# Designing a minibinder for bacterial ferredoxin

The target is a bacterial ferredoxin: MALKVKVDRELCIGAASCVAVAPNTFELDSEGKAVVKKKDGSVEPTSNFVAYTDINDTEENILNSAKSCPVNAIIIVEVDDAGNEIRQVWPS

The binder starts as: MSKEELFRPEARAFAAILELIREGKVSEEGLEKFLTAERKNFEKKGLDMDFYERAREELLEAFRNN

Nothing here is measured in a laboratory; all structures and binding effects are computational predictions.

## The two contact helices

Problem: What does A13S+N41A, one substitution in each contact helix, do to the starting binder?

Solution: Predicted affinity falls sharply. Originally, binder A13 rests against target P70, and binder N41 hydrogen-bonds to the backbone of target G14. The variant has no reliable bound position. Serine adds polarity to a nonpolar contact, while alanine removes a hydrogen-bonding amide, so either could be responsible. The starting design remains the template, the best design so far, on which each round builds.

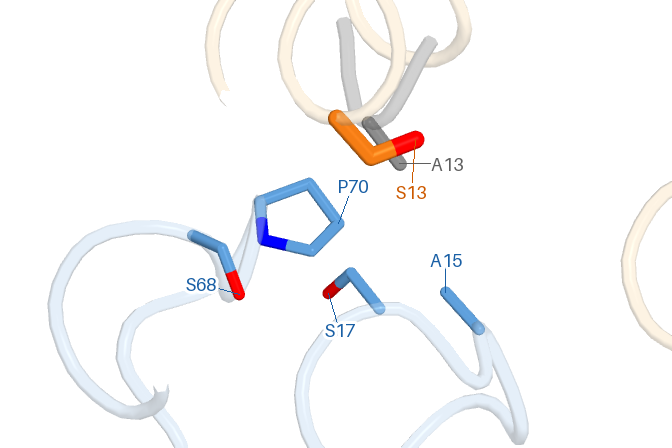
Binder substitution A13S, with the old side chain gray, the new one orange, and target A15, S17, S68 and P70 blue. Only one of the repeated predictions is pictured each time, with dashes for its possible hydrogen bonds; the text goes by what most predictions agree on, which may be fewer bonds.

Problem: How does L20V, in the first helix, fare?

Solution: It is expected to hurt badly. Binder L20 lies against target N64, but with valine there is no dependable model of the complex. Valine is shorter and branches next to the backbone, so it probably offers both less reach and less support for the helix.

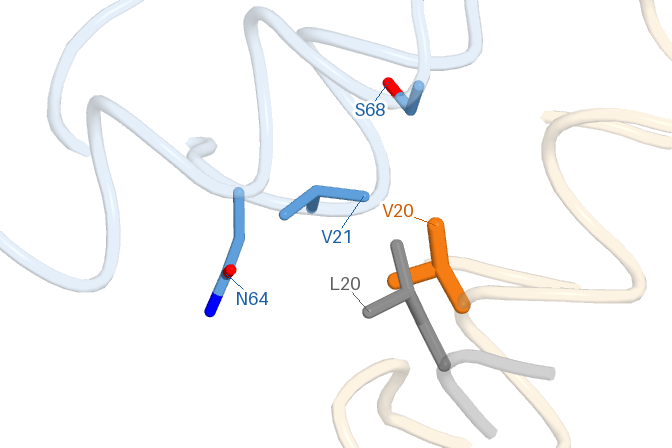
Binder substitution L20V beside target V21, N64 and S68.

Problem: What happens with A13S alone?

Solution: Computed binding goes down steeply. The binder no longer docks convincingly, so serine is enough to cause the loss without N41A. Alanine's methyl group suits the nonpolar ring of target P70, whereas a hydroxyl there may give up water without finding a new partner.

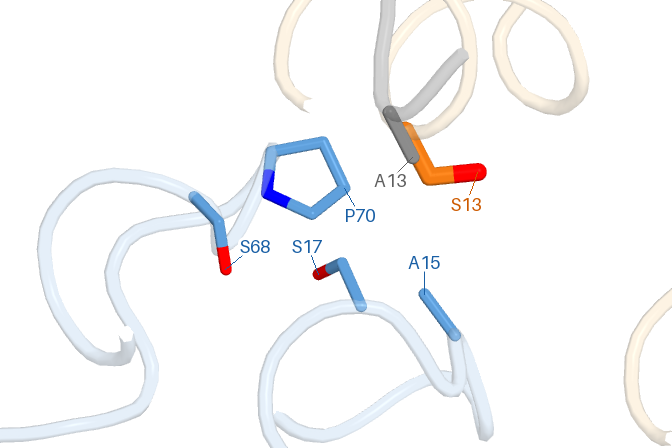
Binder substitution A13S among target A15, S17, S68 and P70.

Problem: What follows from L20F+A37I, which enlarges a side chain on each helix?

Solution: Predicted affinity rises. Where leucine met target N64, binder F20 spreads across target V21, N64 and S68. Binder I37 presses on target A16 and L28, which alanine only grazed. Either added contact might explain the gain, and this round cannot separate them. Both substitutions enter the template.

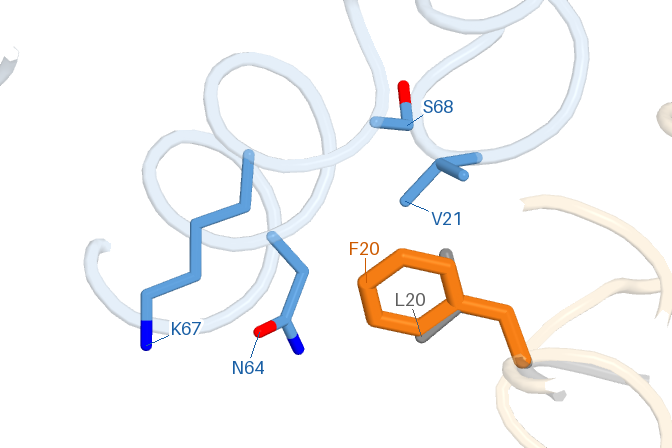
Binder substitution L20F with target V21, N64, K67 and S68.

## Around the target's short helix

Problem: Where does R12K+G30N take the new template?

Solution: It is expected to be a far weaker binder. Binder R12 leans on target P70 and hydrogen-bonds to its backbone, while binder G30 skims target V19, A20 and P23. The variant cannot be placed reliably. Lysine keeps the charge but lacks arginine's flat, hydrogen-bonding head, and asparagine may crowd the space beside glycine. Either could matter.

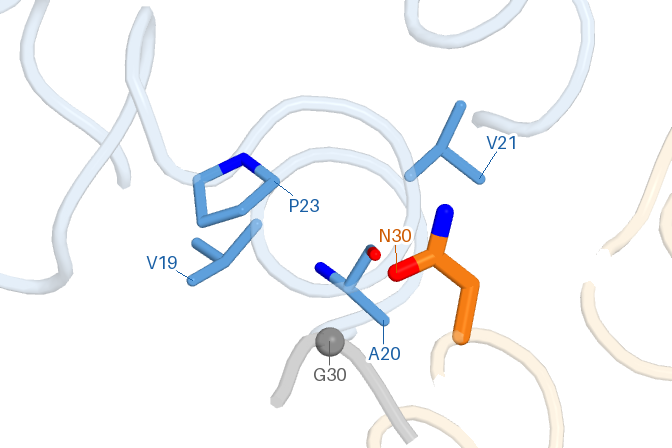
Binder substitution G30N near target V19, A20, V21 and P23.

Problem: What comes of I17Q+V26T, which puts polar groups in the first helix and the following loop?

Solution: Predicted affinity decreases greatly. Binder I17 sits against target S17 and A20, and binder V26 just brushes that same alanine. No trustworthy complex emerges after the change. Losing a nonpolar patch is a plausible cause, though neither substitution is tested alone.

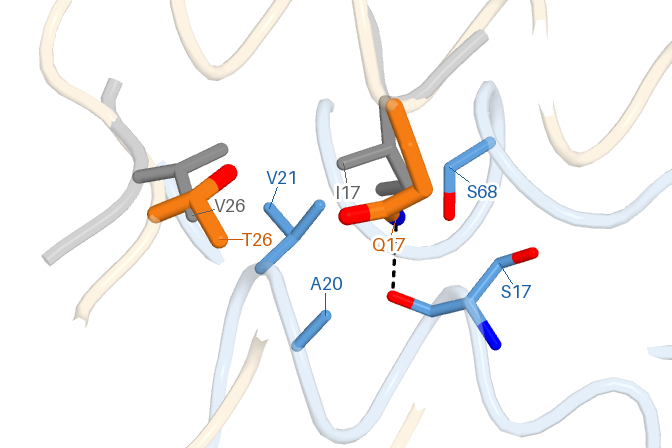
Binder substitutions I17Q+V26T with target S17, A20, V21 and S68.

Problem: How does the second helix respond to G30P+F34Q?

Solution: Computed binding goes far down. Binder F34 covers target A16, S17 and A20 in the template, whereas the variant's placement is uncertain. Glutamine gives up the aromatic surface, and proline in place of the lightly touching binder G30 may strain the backbone. Their shares of the loss are unknown.

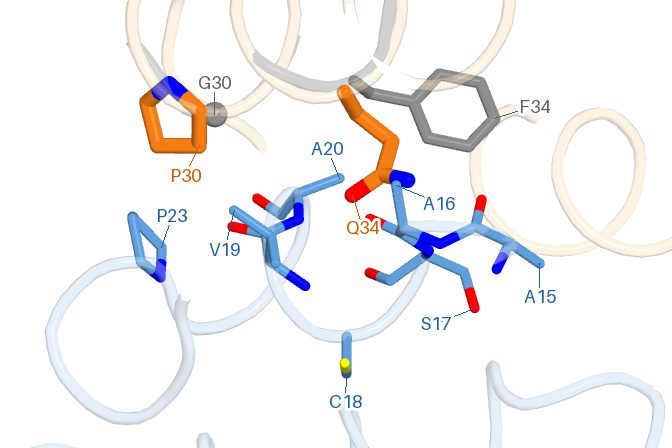
Binder substitutions G30P+F34Q, overlaid on the template's pose, with target A16, S17, V19, A20 and P23.

## The rim of the interface

Problem: What is the effect of F20S, in the first helix?

Solution: A large fall in predicted affinity follows. The ring that spanned target V21, N64 and S68 is gone, and no clear binding mode remains. Serine is probably too short and polar to cover that surface.

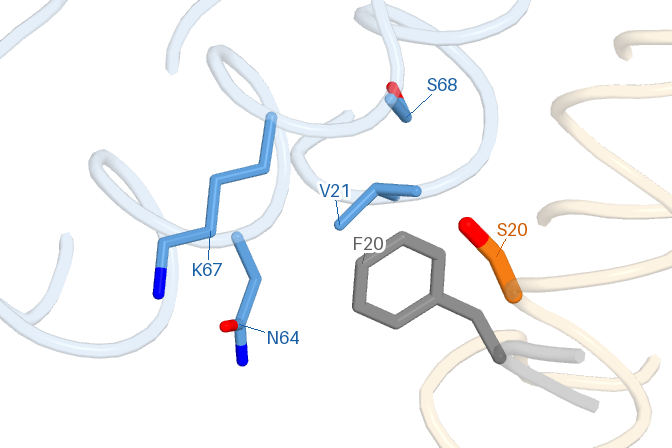
Binder substitution F20S beside target V21, N64, K67 and S68.

Problem: What does the charge reversal E29R do in the second helix?

Solution: It is expected to hurt considerably. Glutamate hardly reached target P23. Arginine rests on it and hydrogen-bonds to target N24, but also brings a positive charge near target K37. Elsewhere, binder F20, K25 and K33 gain contacts with target K67, N64 and P23 respectively, while binder P9 loses target I13, P70 and V71. Repulsion and the loss of that nonpolar patch seem to outweigh the additions.

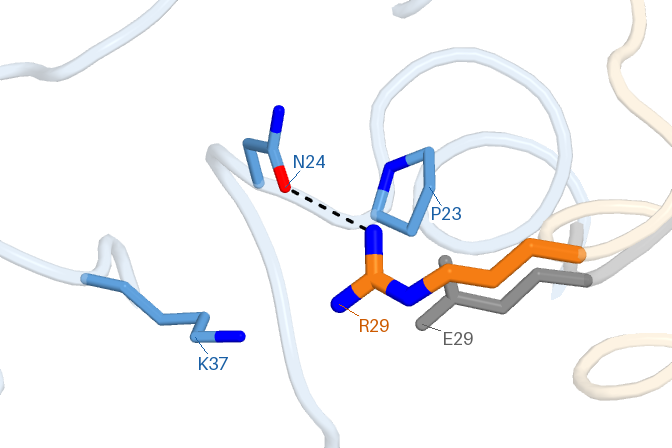
Binder substitution E29R with target P23, N24 and K37.

Problem: What if I37A restores the original alanine to the second helix?

Solution: Predicted affinity increases. Isoleucine's close contact with target A16 and L28 shrinks to a faint touch, so the contacts do not explain the gain. This variant becomes the template. It differs from the start only by L20F, which shows that phenylalanine improves the starting design's predicted binding on its own.

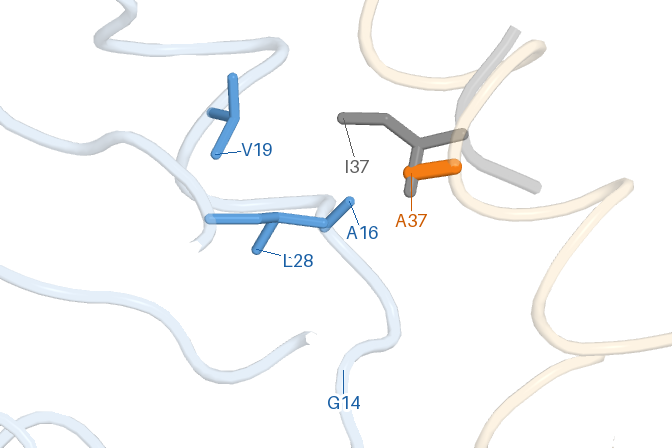
Binder substitution I37A near target G14, A16, V19 and L28.

## Facing target A20 and V21

Problem: How does V26M, in the loop between the helices, turn out?

Solution: The variant is expected to be a much weaker binder. Valine only grazes target A20, yet with methionine the binder finds no convincing position. The longer chain may crowd the target or disturb the binder's own loop. A light contact need not mean there is room to fill.

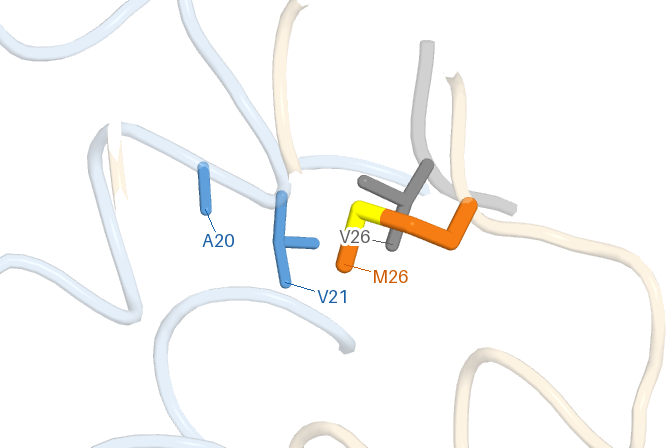
Binder substitution V26M beside target A20 and V21.

Problem: What does a larger aromatic ring do, in F20W?

Solution: Computed binding drops a long way. Phenylalanine fits against target V21, N64 and S68, while tryptophan leaves the complex poorly defined. Its double ring may be too bulky. Together with valine and serine, this suggests a site with both lower and upper size limits.

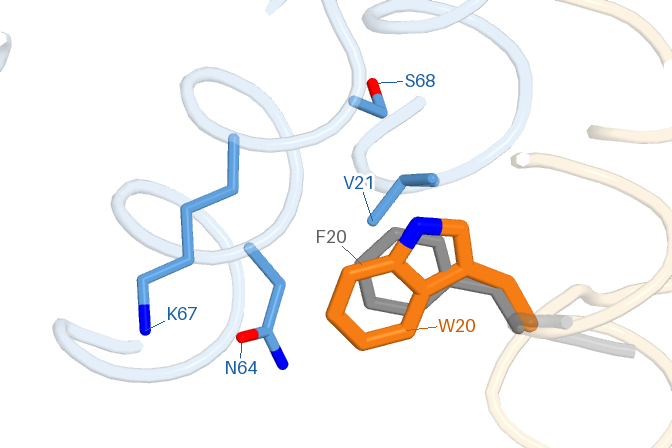
Binder substitution F20W with target V21, N64, K67 and S68.

Problem: What results from I17V+G30I, trimming a residue in the first helix and enlarging one in the second?

Solution: Predicted affinity falls heavily. The variant has no dependable docking geometry. Valine may loosen the contact that binder I17 made with target S17 and A20, and isoleucine may not fit where glycine skirted target V19, A20 and P23. The pairing leaves the cause open.

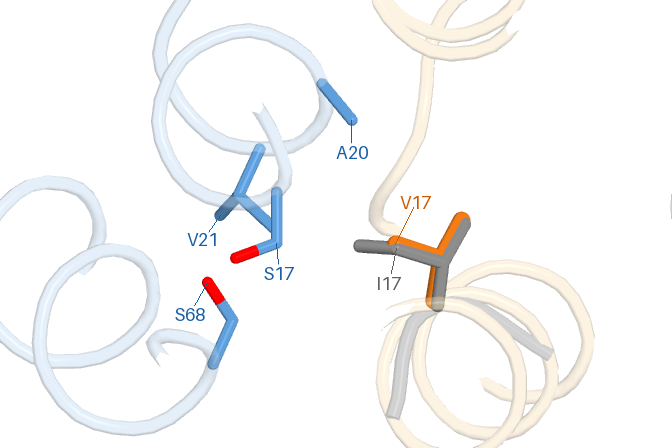
Binder substitution I17V, overlaid on the template's pose, with target S17, A20, V21 and S68.

## The target loops around I13 and P70

Problem: What does P9L do near the beginning of the first helix?

Solution: Predicted affinity rises strongly. Leucine touches the same target residues as proline: I13, P70 and V71. Nearby, binder L6 now meets target I13, and binder E10 shifts from target I13 to target A15. Leucine may fill this nonpolar patch better, and restoring a backbone NH may let the helix settle differently. P9L joins L20F in the template.

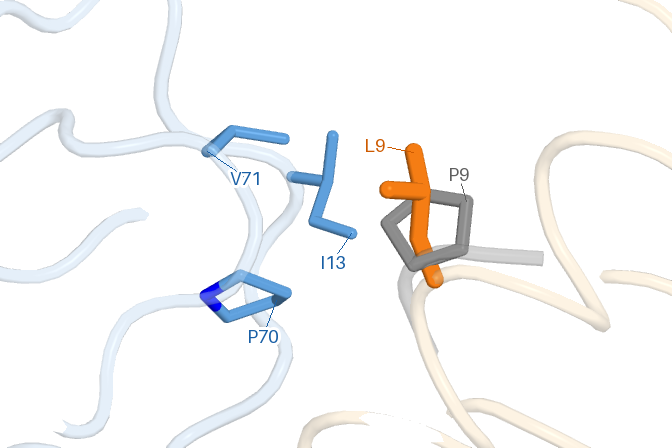
Binder substitution P9L among target I13, P70 and V71.

Problem: How does removing a charge from the second helix with E38Q affect binding?

Solution: Computed binding stays about level. Glutamate lay against target A15, and glutamine hydrogen-bonds to that residue's backbone. Meanwhile, binder L6 loses target I13 and binder E10 loses target A15, so gains and losses may cancel. The template keeps E38.

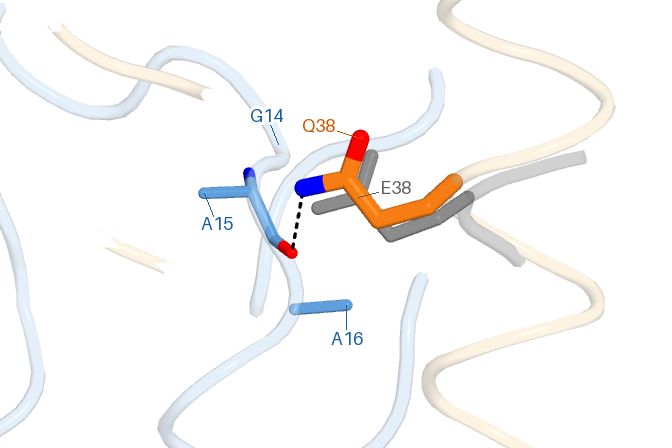
Binder substitution E38Q beside target G14, A15 and A16.

Problem: What about L9I+G30L, with one substitution in each helix?

Solution: The pair is expected to hurt severely. Binder L9 nestles against target I13, P70 and V71, but the variant cannot be positioned with any assurance. Isoleucine's branching may suit that site less well, or leucine may be too large to replace binder G30. Every round that replaces this glycine fares badly, though always alongside another substitution.

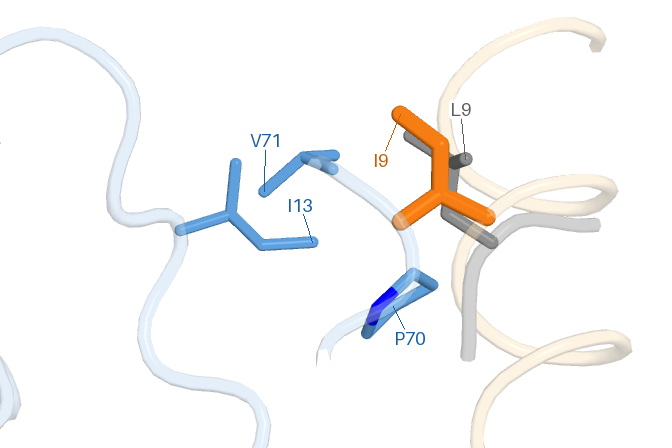
Binder substitution L9I with target I13, P70 and V71.

## The binder's N-terminus and first helix

Problem: What does M1I do at the tip of the chain?

Solution: Predicted affinity is essentially unchanged. Methionine only brushes target I13, and isoleucine makes no lasting contact with the target. This position probably contributes little to the interface, and the template keeps M1.

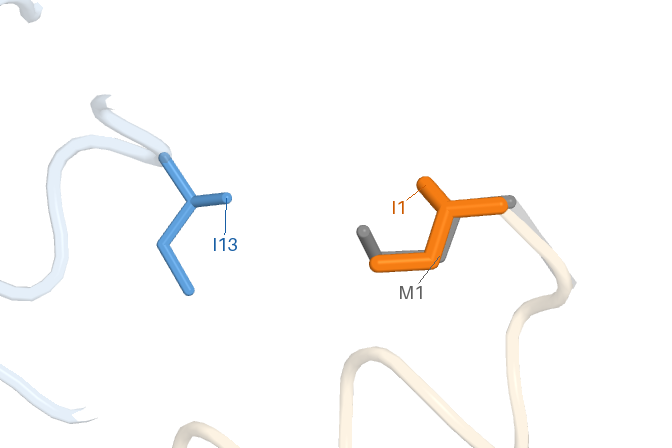
Binder substitution M1I shown with target I13.

Problem: What happens when F20L returns the original leucine to the current template?

Solution: Predicted binding holds roughly steady. Leucine only lightly touches target V21, N64 and S68, where phenylalanine sat snugly, and the salt bridge between binder K25 and target E60 disappears. These losses do not explain the even outcome. Perhaps phenylalanine's advantage matters less once binder L9 is present. The template keeps F20.

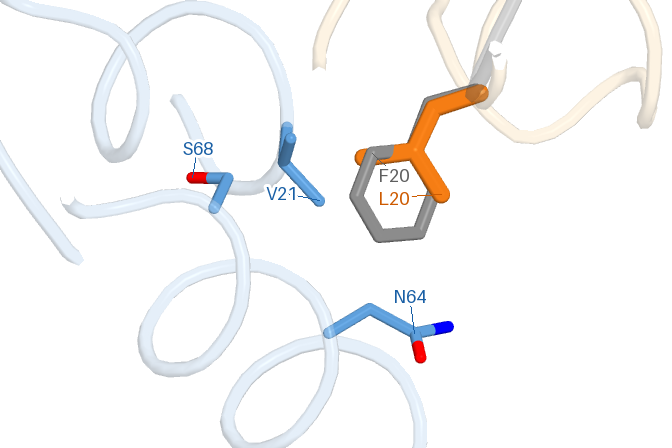
Binder substitution F20L beside target V21, N64 and S68.

## The whole interface

The best design is P9L+L20F, predicted to bind far more strongly than the start, with a confidently modelled interface: MSKEELFRLEARAFAAILEFIREGKVSEEGLEKFLTAERKNFEKKGLDMDFYERAREELLEAFRNN

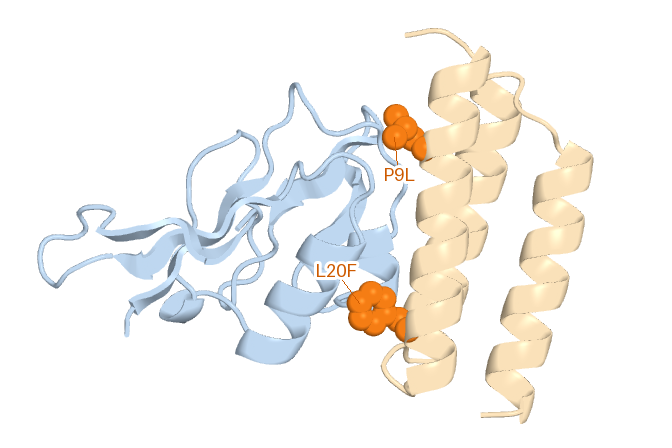
The final complex, with the target pale blue, the binder pale orange, and the substituted binder side chains L9 and F20 as orange spheres.

The predictions favor nonpolar side chains of well-matched size along the binder's first helix. Leucine at position 9, against target I13, P70 and V71, gives the clearest gain. Binder position 13 prefers alanine to serine beside target P70. Binder position 20, facing target V21, N64 and S68, favors phenylalanine, with leucine about as good once L9 is present. Valine, serine and tryptophan all fare poorly there.

Binder I17 and F34 cover the target's short helix, binder G30 lies beside it, and binder R12 and N41 hydrogen-bond to the target's backbone. Keeping these two large hydrophobic groups, the glycine and the two donors is prudent, although each is changed only in a pair. Binder positions 1 and 38 tolerate the substitutions tried.

The predictions argue against methionine at binder position 26, arginine at position 29 near target K37, and isoleucine in place of alanine at position 37. At these lightly touching sites they favor the original residues, even when a larger side chain makes more contact.